# Reading side-chain swaps in a minibinder against a Bacilli transcriptional regulator

The target, a transcriptional regulator from Bacilli or possibly one domain of it: MTKAMVYKLLEEFNGTLALKDAKKVGISPVTIKRMVDRGELDREYPGFFTLPGQFPDELFMAQKKYERGIISHITALDLYDLTDMIPRQIDLTVPYGYHVSDKGLKEFAVELHYTKTEWYELGKVETNSRYGNPVVAYDPERTLCDIWNPWYNVEDEIKVKAIKNYMVSDRKNLRKLNEYRRILPTDKTMRSYIMALN

The starting design, an 86-residue helical minibinder: MGAGEEARVNAKANVLEEEGMRLAHLLMKQQRRKARGRGDPALEAEIARKFEAVLAKLRALPDTPNVRKLIYKHEFFLAFYKAASQ

The two are predicted to dock like this:
């Protein structure tokens, strides 16, 4: 019965299990430990497990660890196919005042970015990881504004390719993009690219 | 097999896993593009061939528990990808 609940959760989350989710439905950590010892689950990170032979869903795991972290920056660009870069880290945005230990950040390859509390919710959407698991990210429009924020010193090649790919996409929403760029700190030249590429 | 030799084999397998994960990432990216009508069949086929080459290299390594796990991981992903691409 308890193993059946574990496999049901694994099916629901496409093969990646968070201990937090197991605990919420009454599954004992002892049950999970026994399944790992028997080779029925693989431990990938502290508090995260997979079916044997499955690649872990890194975005799902990172956000389960840092639930207030919103997938952003290069990680979000890659999720939306707005860059050719493969992210070397998982970019999460949190509001000022959010505190975590450095150990967890390194274990999950997470880079935290901080935003003003008043901007934290702007462009926040529910979407799916590459493995089909629910994750929270900034939408393409907020992501572009963050990339074009001079504070982050993002390379021009990355910024220009991202906005070019966005402007030819079926999903562009220029009303939303212009609304966000007026609210958020963005490089003045972003408007010129929007107008030229429109 | 001795502990030193196994560690060397496993290190080589871990390098192959890094490439396999990169290629898996790219295949999932192609699946999303295809679902949006922006598929590139030639590029997808090239990436898939490279992924299968990684799997072949893993299979050619001496048998260790880590190598077996990595072979199974790559085989599982390939089956998952093929099912998701239909």
């Amino acid at each position: 019965m308890t193993k059946a609940m574990v496999y049901k959760l694994l099916e629901e989350f496409n093969g990646t299990l968070a201990l937090k989710d197991a605990k919420k439905v009454g599954i004992s950590p002892v049950t999970i430990k026994r399944m790992v010892d028997r080779g029925e689950l693989d431990r990938e990170y502290p508090g995260f497990f997979t079916l044997p032979g499955q690649f872990p869903d890194e975005l799902f795991m990172a956000q389960k660890k840092y639930e207030r972290g919103i997938i952003s920056h290069i990680t979000a660009l890659d999720l939306y196919d707005l860059t050719d870069m493969i992210p070397r880290q998982i970019d999460l945005t949190v509001p000022y005042g959010y505190h975590v230990s450095d150990k967890g950040l390194k274990e999950f390859a997470v880079e935290l970015h901080y935003t003003k509390t008043e901007w934290y919710e702007l462009g926040k959407v529910e979407t799916n990881s590459r493995y089909g698991n629910p994750v929270v990210a900034y939408d393409p429009e907020r992501t572009l504004c963050d990339i074009w924020n001079p504070w982050y010193n993002v390379e021009d090649e990355i910024k220009v390719k991202a906005i070019k790919n966005y402007m030819v996409s079926d999903r562009k929403n220029l009303r939303k993009l212009n609304e966000y760029r007026r609210i958020l700190p963005t490089d003045k030249t972003m408007r010129s690219y929007i107008m030229a590429l429109n | 097999m001795g502990a030193g030799e196994e560690a060397r084999v496993n290190a080589k397998a871990n390098v192959l896993e890094e490439e396999g994960m990169r290629l898996a990432h790219l295949l999932m990216k192609q699946q999303r593009r295809k679902a949006r009508g922006r598929g590139d069949p030639a590029l997808e086929a090239e990436i898939a061939r490279k992924f299968e080459a990684v799997l072949a290299k893993l299979r050619a390594l001496p048998d260790t528990p880590n190598v077996r796990k990595l072979i199974y991981k790559h085989e599982f992903f390939l089956a998952f990808y093929k099912a998701a691409s239909q």

The site on the target is mostly loops. On one side, a loop bearing Gly53, Gln54 and Phe55 lies near the acidic strand residues Asp42 and Glu44. On the other, Asp78, Asp81 and Asp84 form an acidic patch near Ile86, Arg130 and Tyr131. All structures and effects on binding here are computed, not measured.

Each round alters the working design, meaning the best design so far.

## Round 1: Leu26Ile and Met28Arg

The starting design has no reliable modelled placement on the target, so its contacts are unknown. What comes of making Leu26Ile and Met28Arg together in helix 1?

Prediction: The pair is expected to make little difference, and the starting design stays. Placement remains uncertain, leaving no contacts to interpret.

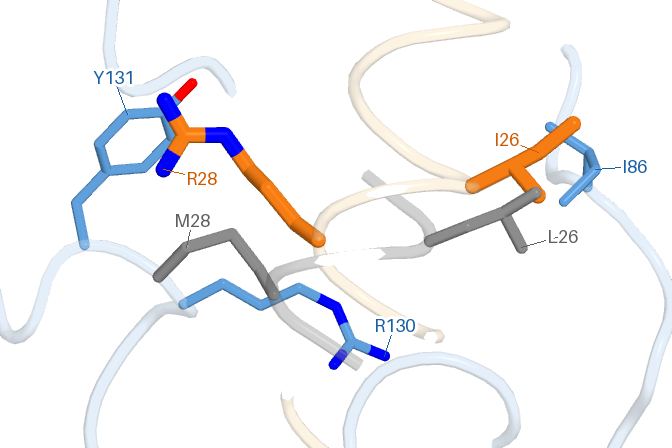
Leu26Ile and Met28Arg, with old side chains in gray, new ones in orange, and target Ile86, Arg130 and Tyr131 in blue. Dashes in these pictures mark polar contacts in a single prediction; the description keeps to bonds found in a majority of the models.

## Round 2: Phe80Gln

Binder Phe80, in helix 3, likewise has no assignable partners. How does trading its ring for polar glutamine play out?

Prediction: This swap is expected to help greatly, and it enters the working design. The binder now has a defined placement, yet Gln80 keeps no lasting contact with the target. The phenylalanine may have interfered with docking, but contacts do not explain the gain.

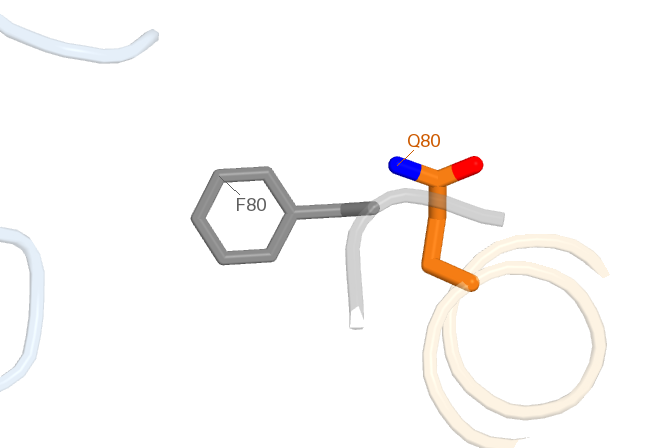
Phe80Gln, with no target residue near enough to draw.

## Round 3: Arg33Lys and Phe77Met

Binder Arg33, in helix 1, forms salt bridges with target Asp81 and Asp84 and a hydrogen bond to the Thr83 backbone. Binder Phe77, in helix 3, rests against target Phe55. What if they become lysine and methionine?

Prediction: The swaps are expected to hurt badly and are dropped. The binder can no longer be placed reliably. Charge and hydrophobicity survive, so side-chain shape may matter, though neither swap can be blamed alone.

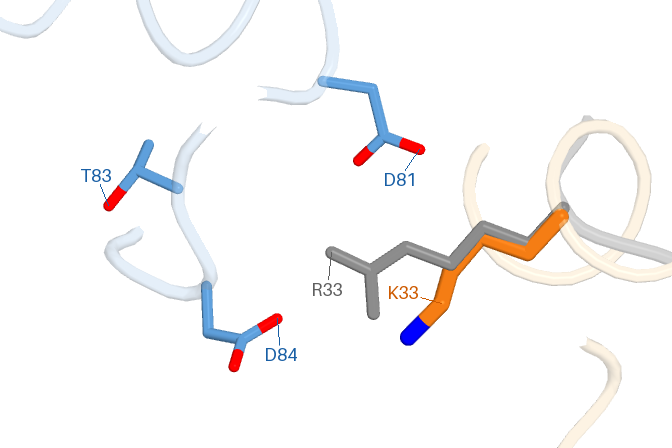
Arg33Lys, with the variant overlaid on the earlier design's pose, beside target Asp81, Thr83 and Asp84.

## Round 4: Lys69Thr

In helix 3, binder Lys69 lies against target Asp42. How does threonine fare there?

Prediction: Threonine is expected to hurt severely, so lysine stays. Docking again becomes uncertain. A long, positive side chain probably suits this acidic edge, and threonine's branching may also unsettle the helix.

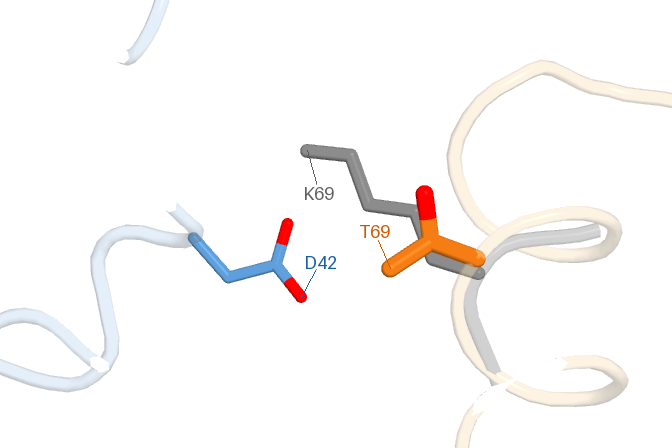
Lys69Thr beside target Asp42.

## Round 5: Phe76Asn

Binder Phe76, also in helix 3, sits against target Gly53. What does asparagine do in its place?

Prediction: It is expected to help and is carried forward. Asn76 still touches target Gly53 and adds a hydrogen bond to its backbone. Glycine leaves the loop's backbone exposed, which may suit a small polar neighbor better than a bulky ring.

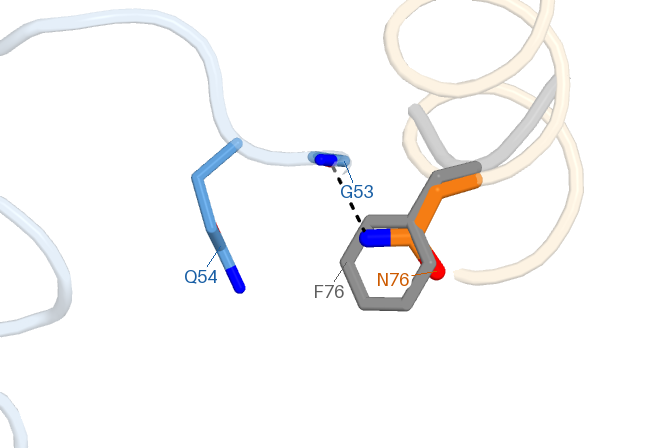
Phe76Asn beside target Gly53 and Gln54.

## Round 6: Arg33Leu

Binder Arg33 pairs with target Asp81 and Asp84 and reaches the Thr83 backbone. What follows from replacing it with leucine?

Prediction: The change is expected to hurt, and arginine is retained. Leu33 touches target Asp81 but makes none of the polar links. The salt bridge from binder Lys29 to that aspartate also goes, while binder Arg32 gains one. The acidic patch appears to favor positive charge at position 33.

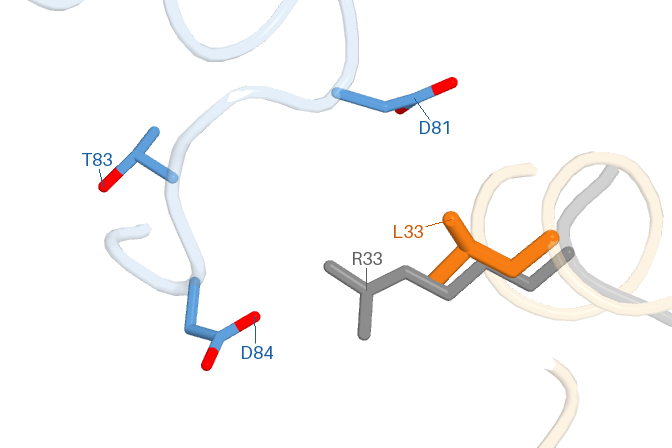
Arg33Leu with target Asp81, Thr83 and Asp84.

## Round 7: Ala24Leu and His25Gln

In helix 1, binder Ala24 touches target Phe55. Its neighbor His25 hydrogen-bonds to target Asp78 and Arg130 and leans on Ile86. How do leucine at 24 and glutamine at 25 compare?

Prediction: Together they are expected to hurt greatly, and neither is kept. Leu24 still meets target Phe55, but Gln25 loses histidine's partners and only grazes target Glu58. Binder Met28 also leaves target Tyr131. Lost hydrogen bonds, added bulk or both could be responsible.

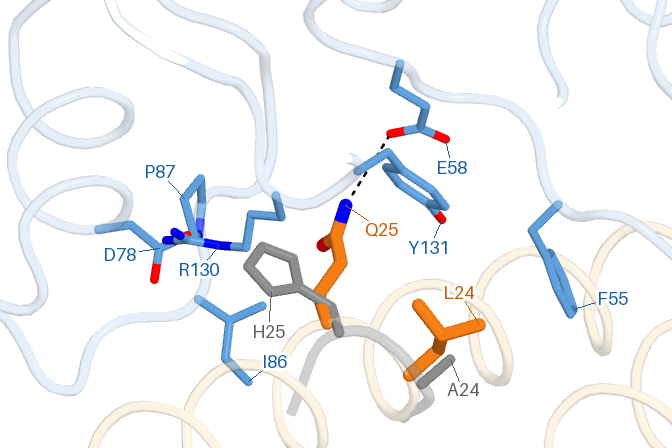
Ala24Leu and His25Gln among target residues including Phe55, Glu58, Asp78, Ile86 and Arg130.

## Round 8: Glu17Thr and Leu26Met

Along helix 1, binder Glu17 sits near target Glu44, and binder Leu26 contacts target Ile86. What is the effect of threonine at 17 with methionine at 26?

Prediction: The working design takes on both, as the combination is expected to help. Thr17 just brushes target Phe55, Met26 stays on target Ile86, and binder Arg22 now meets target Ile86 and the like-charged Arg88. Relief of repulsion between the glutamates is plausible, as is better packing, but the contributions cannot be separated.

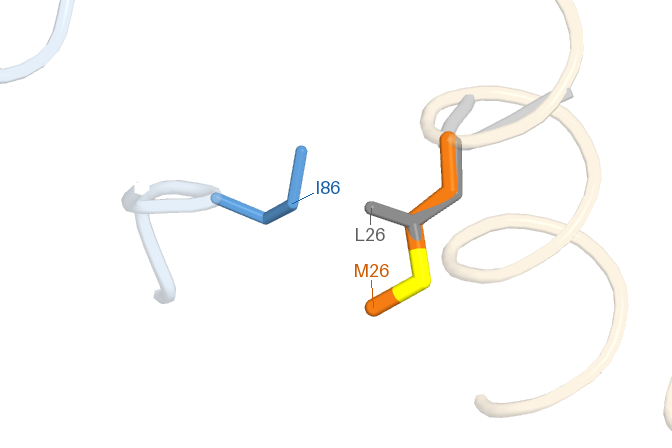
Leu26Met beside target Ile86.

## Round 9: Lys73Val

From helix 3, binder Lys73 runs along target Gly53, Gln54 and Phe55, forms salt bridges with Asp42 and Glu44, and hydrogen-bonds to Thr50 and the Gln54 backbone. What happens with valine?

Prediction: Valine is expected to hurt and is set aside. It keeps the packing along the loop but loses the salt bridges and hydrogen bonds, suggesting that lysine's reach and charged tip matter.

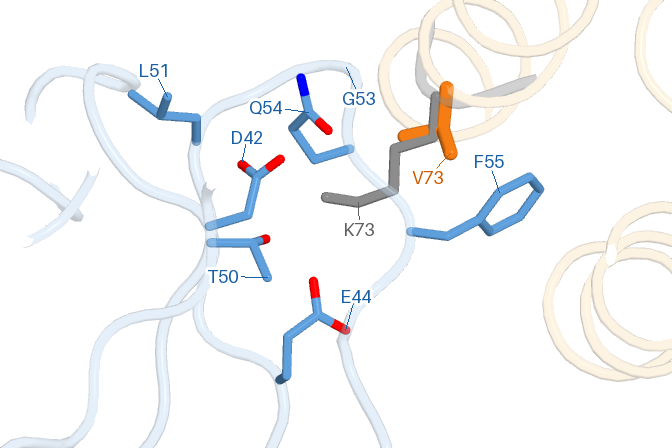
Lys73Val with target residues including Asp42, Glu44, Thr50, Gln54 and Phe55.

## Round 10: Ala24Tyr

Binder Ala24 presents a methyl group to target Phe55. How does tyrosine compare?

Prediction: Alanine stays, because tyrosine is expected to hurt. Tyr24 touches target Phe55 and hydrogen-bonds to Tyr131, but binder Phe77 and Met28 lose their respective contacts with those residues. The large ring seems to displace useful packing.

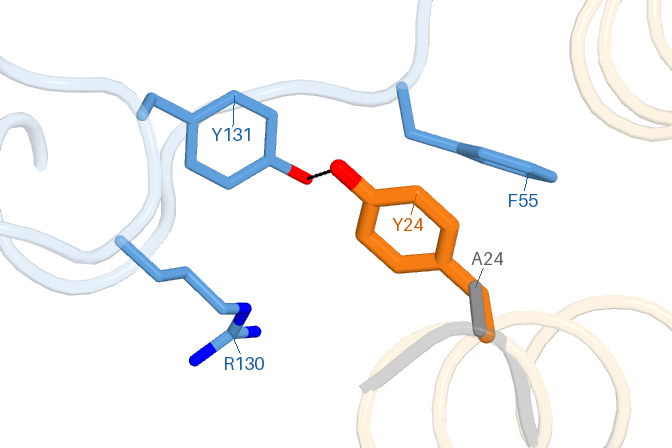
Ala24Tyr with target Phe55, Arg130 and Tyr131.

## Round 11: Asn76Thr

Binder Asn76 touches target Gly53 and hydrogen-bonds to its backbone. What does a swap to threonine bring?

Prediction: It is expected neither to help nor to hurt appreciably, so asparagine remains. Thr76 keeps the contact without the hydrogen bond. The gain in round 5 may therefore owe more to replacing the ring with something small and polar than to that bond.

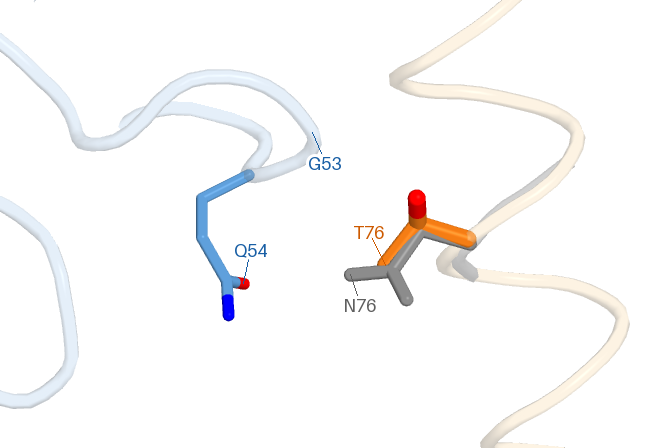
Asn76Thr beside target Gly53 and Gln54.

## Round 12: Met21Phe and Arg33Asp

Binder Met21, in helix 1, nestles against target Phe55, Pro56 and Glu58, while binder Arg33 engages the acidic patch. What if they become phenylalanine and aspartate?

Prediction: This pair is expected to hurt a great deal and is discarded. Phe21 loses target Pro56, and Asp33 finds no stable partner. Repulsion from the target's aspartates would fit round 6, though the ring at 21 may share responsibility.

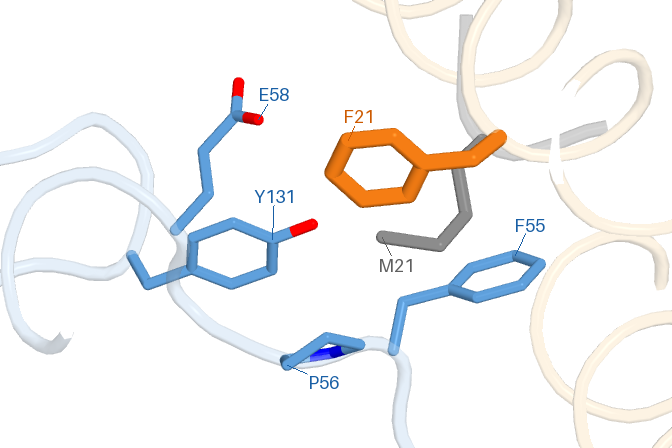
Met21Phe with target Phe55, Pro56, Glu58 and Tyr131.

## Round 13: Met28Gln

Binder Met28, in helix 1, lies against target Arg130 and Tyr131. How does glutamine do?

Prediction: No real change is expected, and methionine stays. Gln28 preserves that packing and adds a hydrogen bond to target Arg130. Similar length may be what counts, with the new bond perhaps only repaying the cost of shedding water.

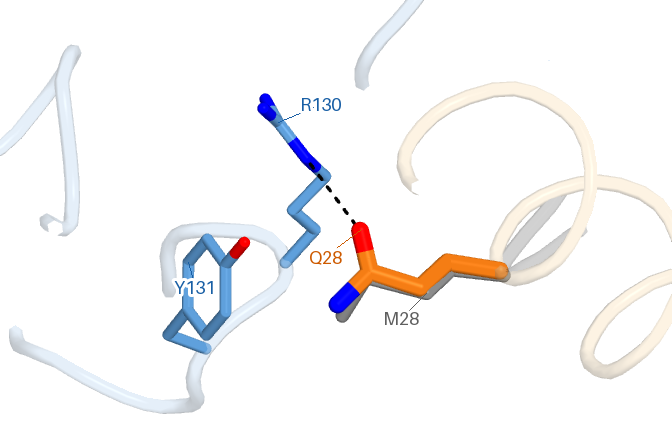
Met28Gln beside target Arg130 and Tyr131.

## Round 14: Lys73Met and Phe77Val

Binder Lys73 pairs with target Asp42 and Glu44, and binder Phe77 meets target Phe55. What results from methionine at 73 and valine at 77?

Prediction: Expected to hurt sharply, the swaps are left behind. Met73 follows the target loop without lysine's polar links. Val77 still touches target Phe55, but binder Phe51, in helix 2, no longer does. Lost charge and thinner aromatic packing may both contribute.

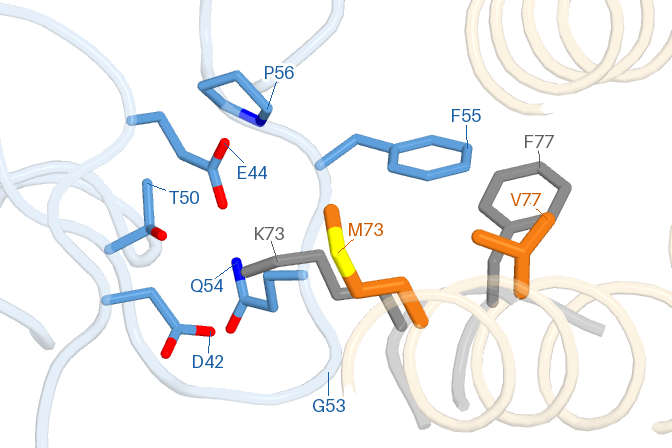
Lys73Met and Phe77Val with target residues including Asp42, Glu44, Thr50 and Phe55.

## Round 15: Lys29Arg

Binder Lys29, in helix 1, makes salt bridges with target Asp78 and Asp81 and a hydrogen bond to the Thr83 backbone. How does arginine compare?

Prediction: The swap is expected to be roughly neutral, and lysine is kept. Arg29 holds target Asp78, gives up Asp81 and moves its backbone bonding to Asp84 and Met85. Either positive side chain seems to serve.

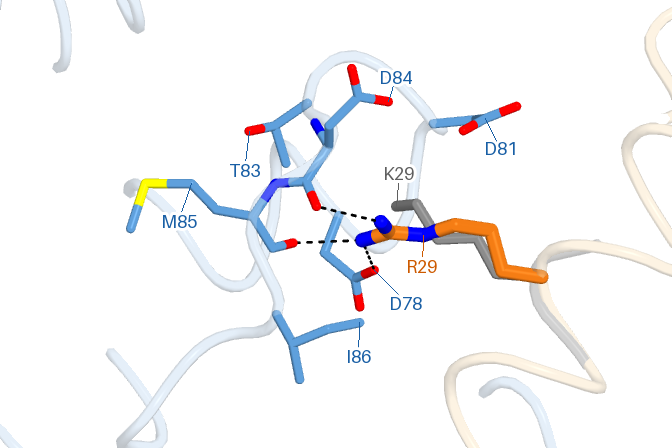
Lys29Arg with target residues including Asp78, Asp81, Thr83, Asp84 and Met85.

## The best design

The best of the series carries Glu17Thr, Leu26Met, Phe76Asn and Phe80Gln: MGAGEEARVNAKANVLTEEGMRLAHMLMKQQRRKARGRGDPALEAEIARKFEAVLAKLRALPDTPNVRKLIYKHENFLAQYKAASQ

It is predicted to bind far better than the starting design, with a confidently modelled interface.

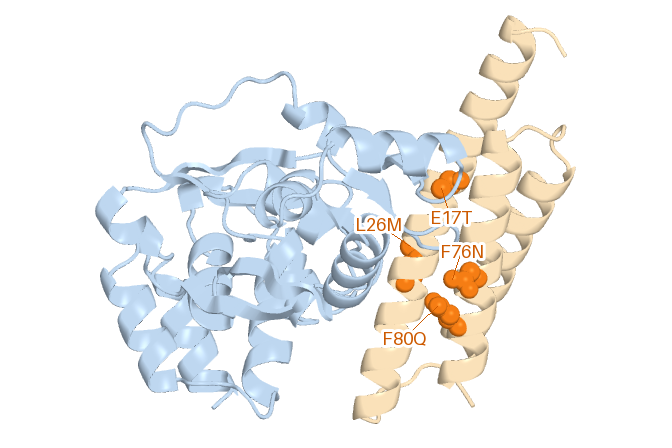
The final complex, with the target in pale blue, the binder in pale orange and side chains that differ from the start as orange spheres.

## What this target wants

The predictions favor long, positive side chains facing the target's acidic regions: binder Lys69 and Lys73 toward target Asp42 and its surroundings, and binder Arg33, with lysine or arginine at 29, toward the aspartate patch.

Around target Phe55, they favor binder Met21, a small Ala24 and aromatic Phe51 and Phe77. Binder His25 and Met26 cover target Ile86, while methionine or glutamine at 28 meets target Arg130 and Tyr131. Binder position 76 does best small and polar, 80 prefers glutamine to phenylalanine, and 17 may prefer no negative charge. Evidence for positions 17, 21, 25, 26 and 77 comes only from paired swaps, and 51 is untested.

The predictions discourage removing positive charge at binder positions 33, 69 or 73, placing bulky rings at 24 or 76, and assuming that an extra hydrogen bond must help.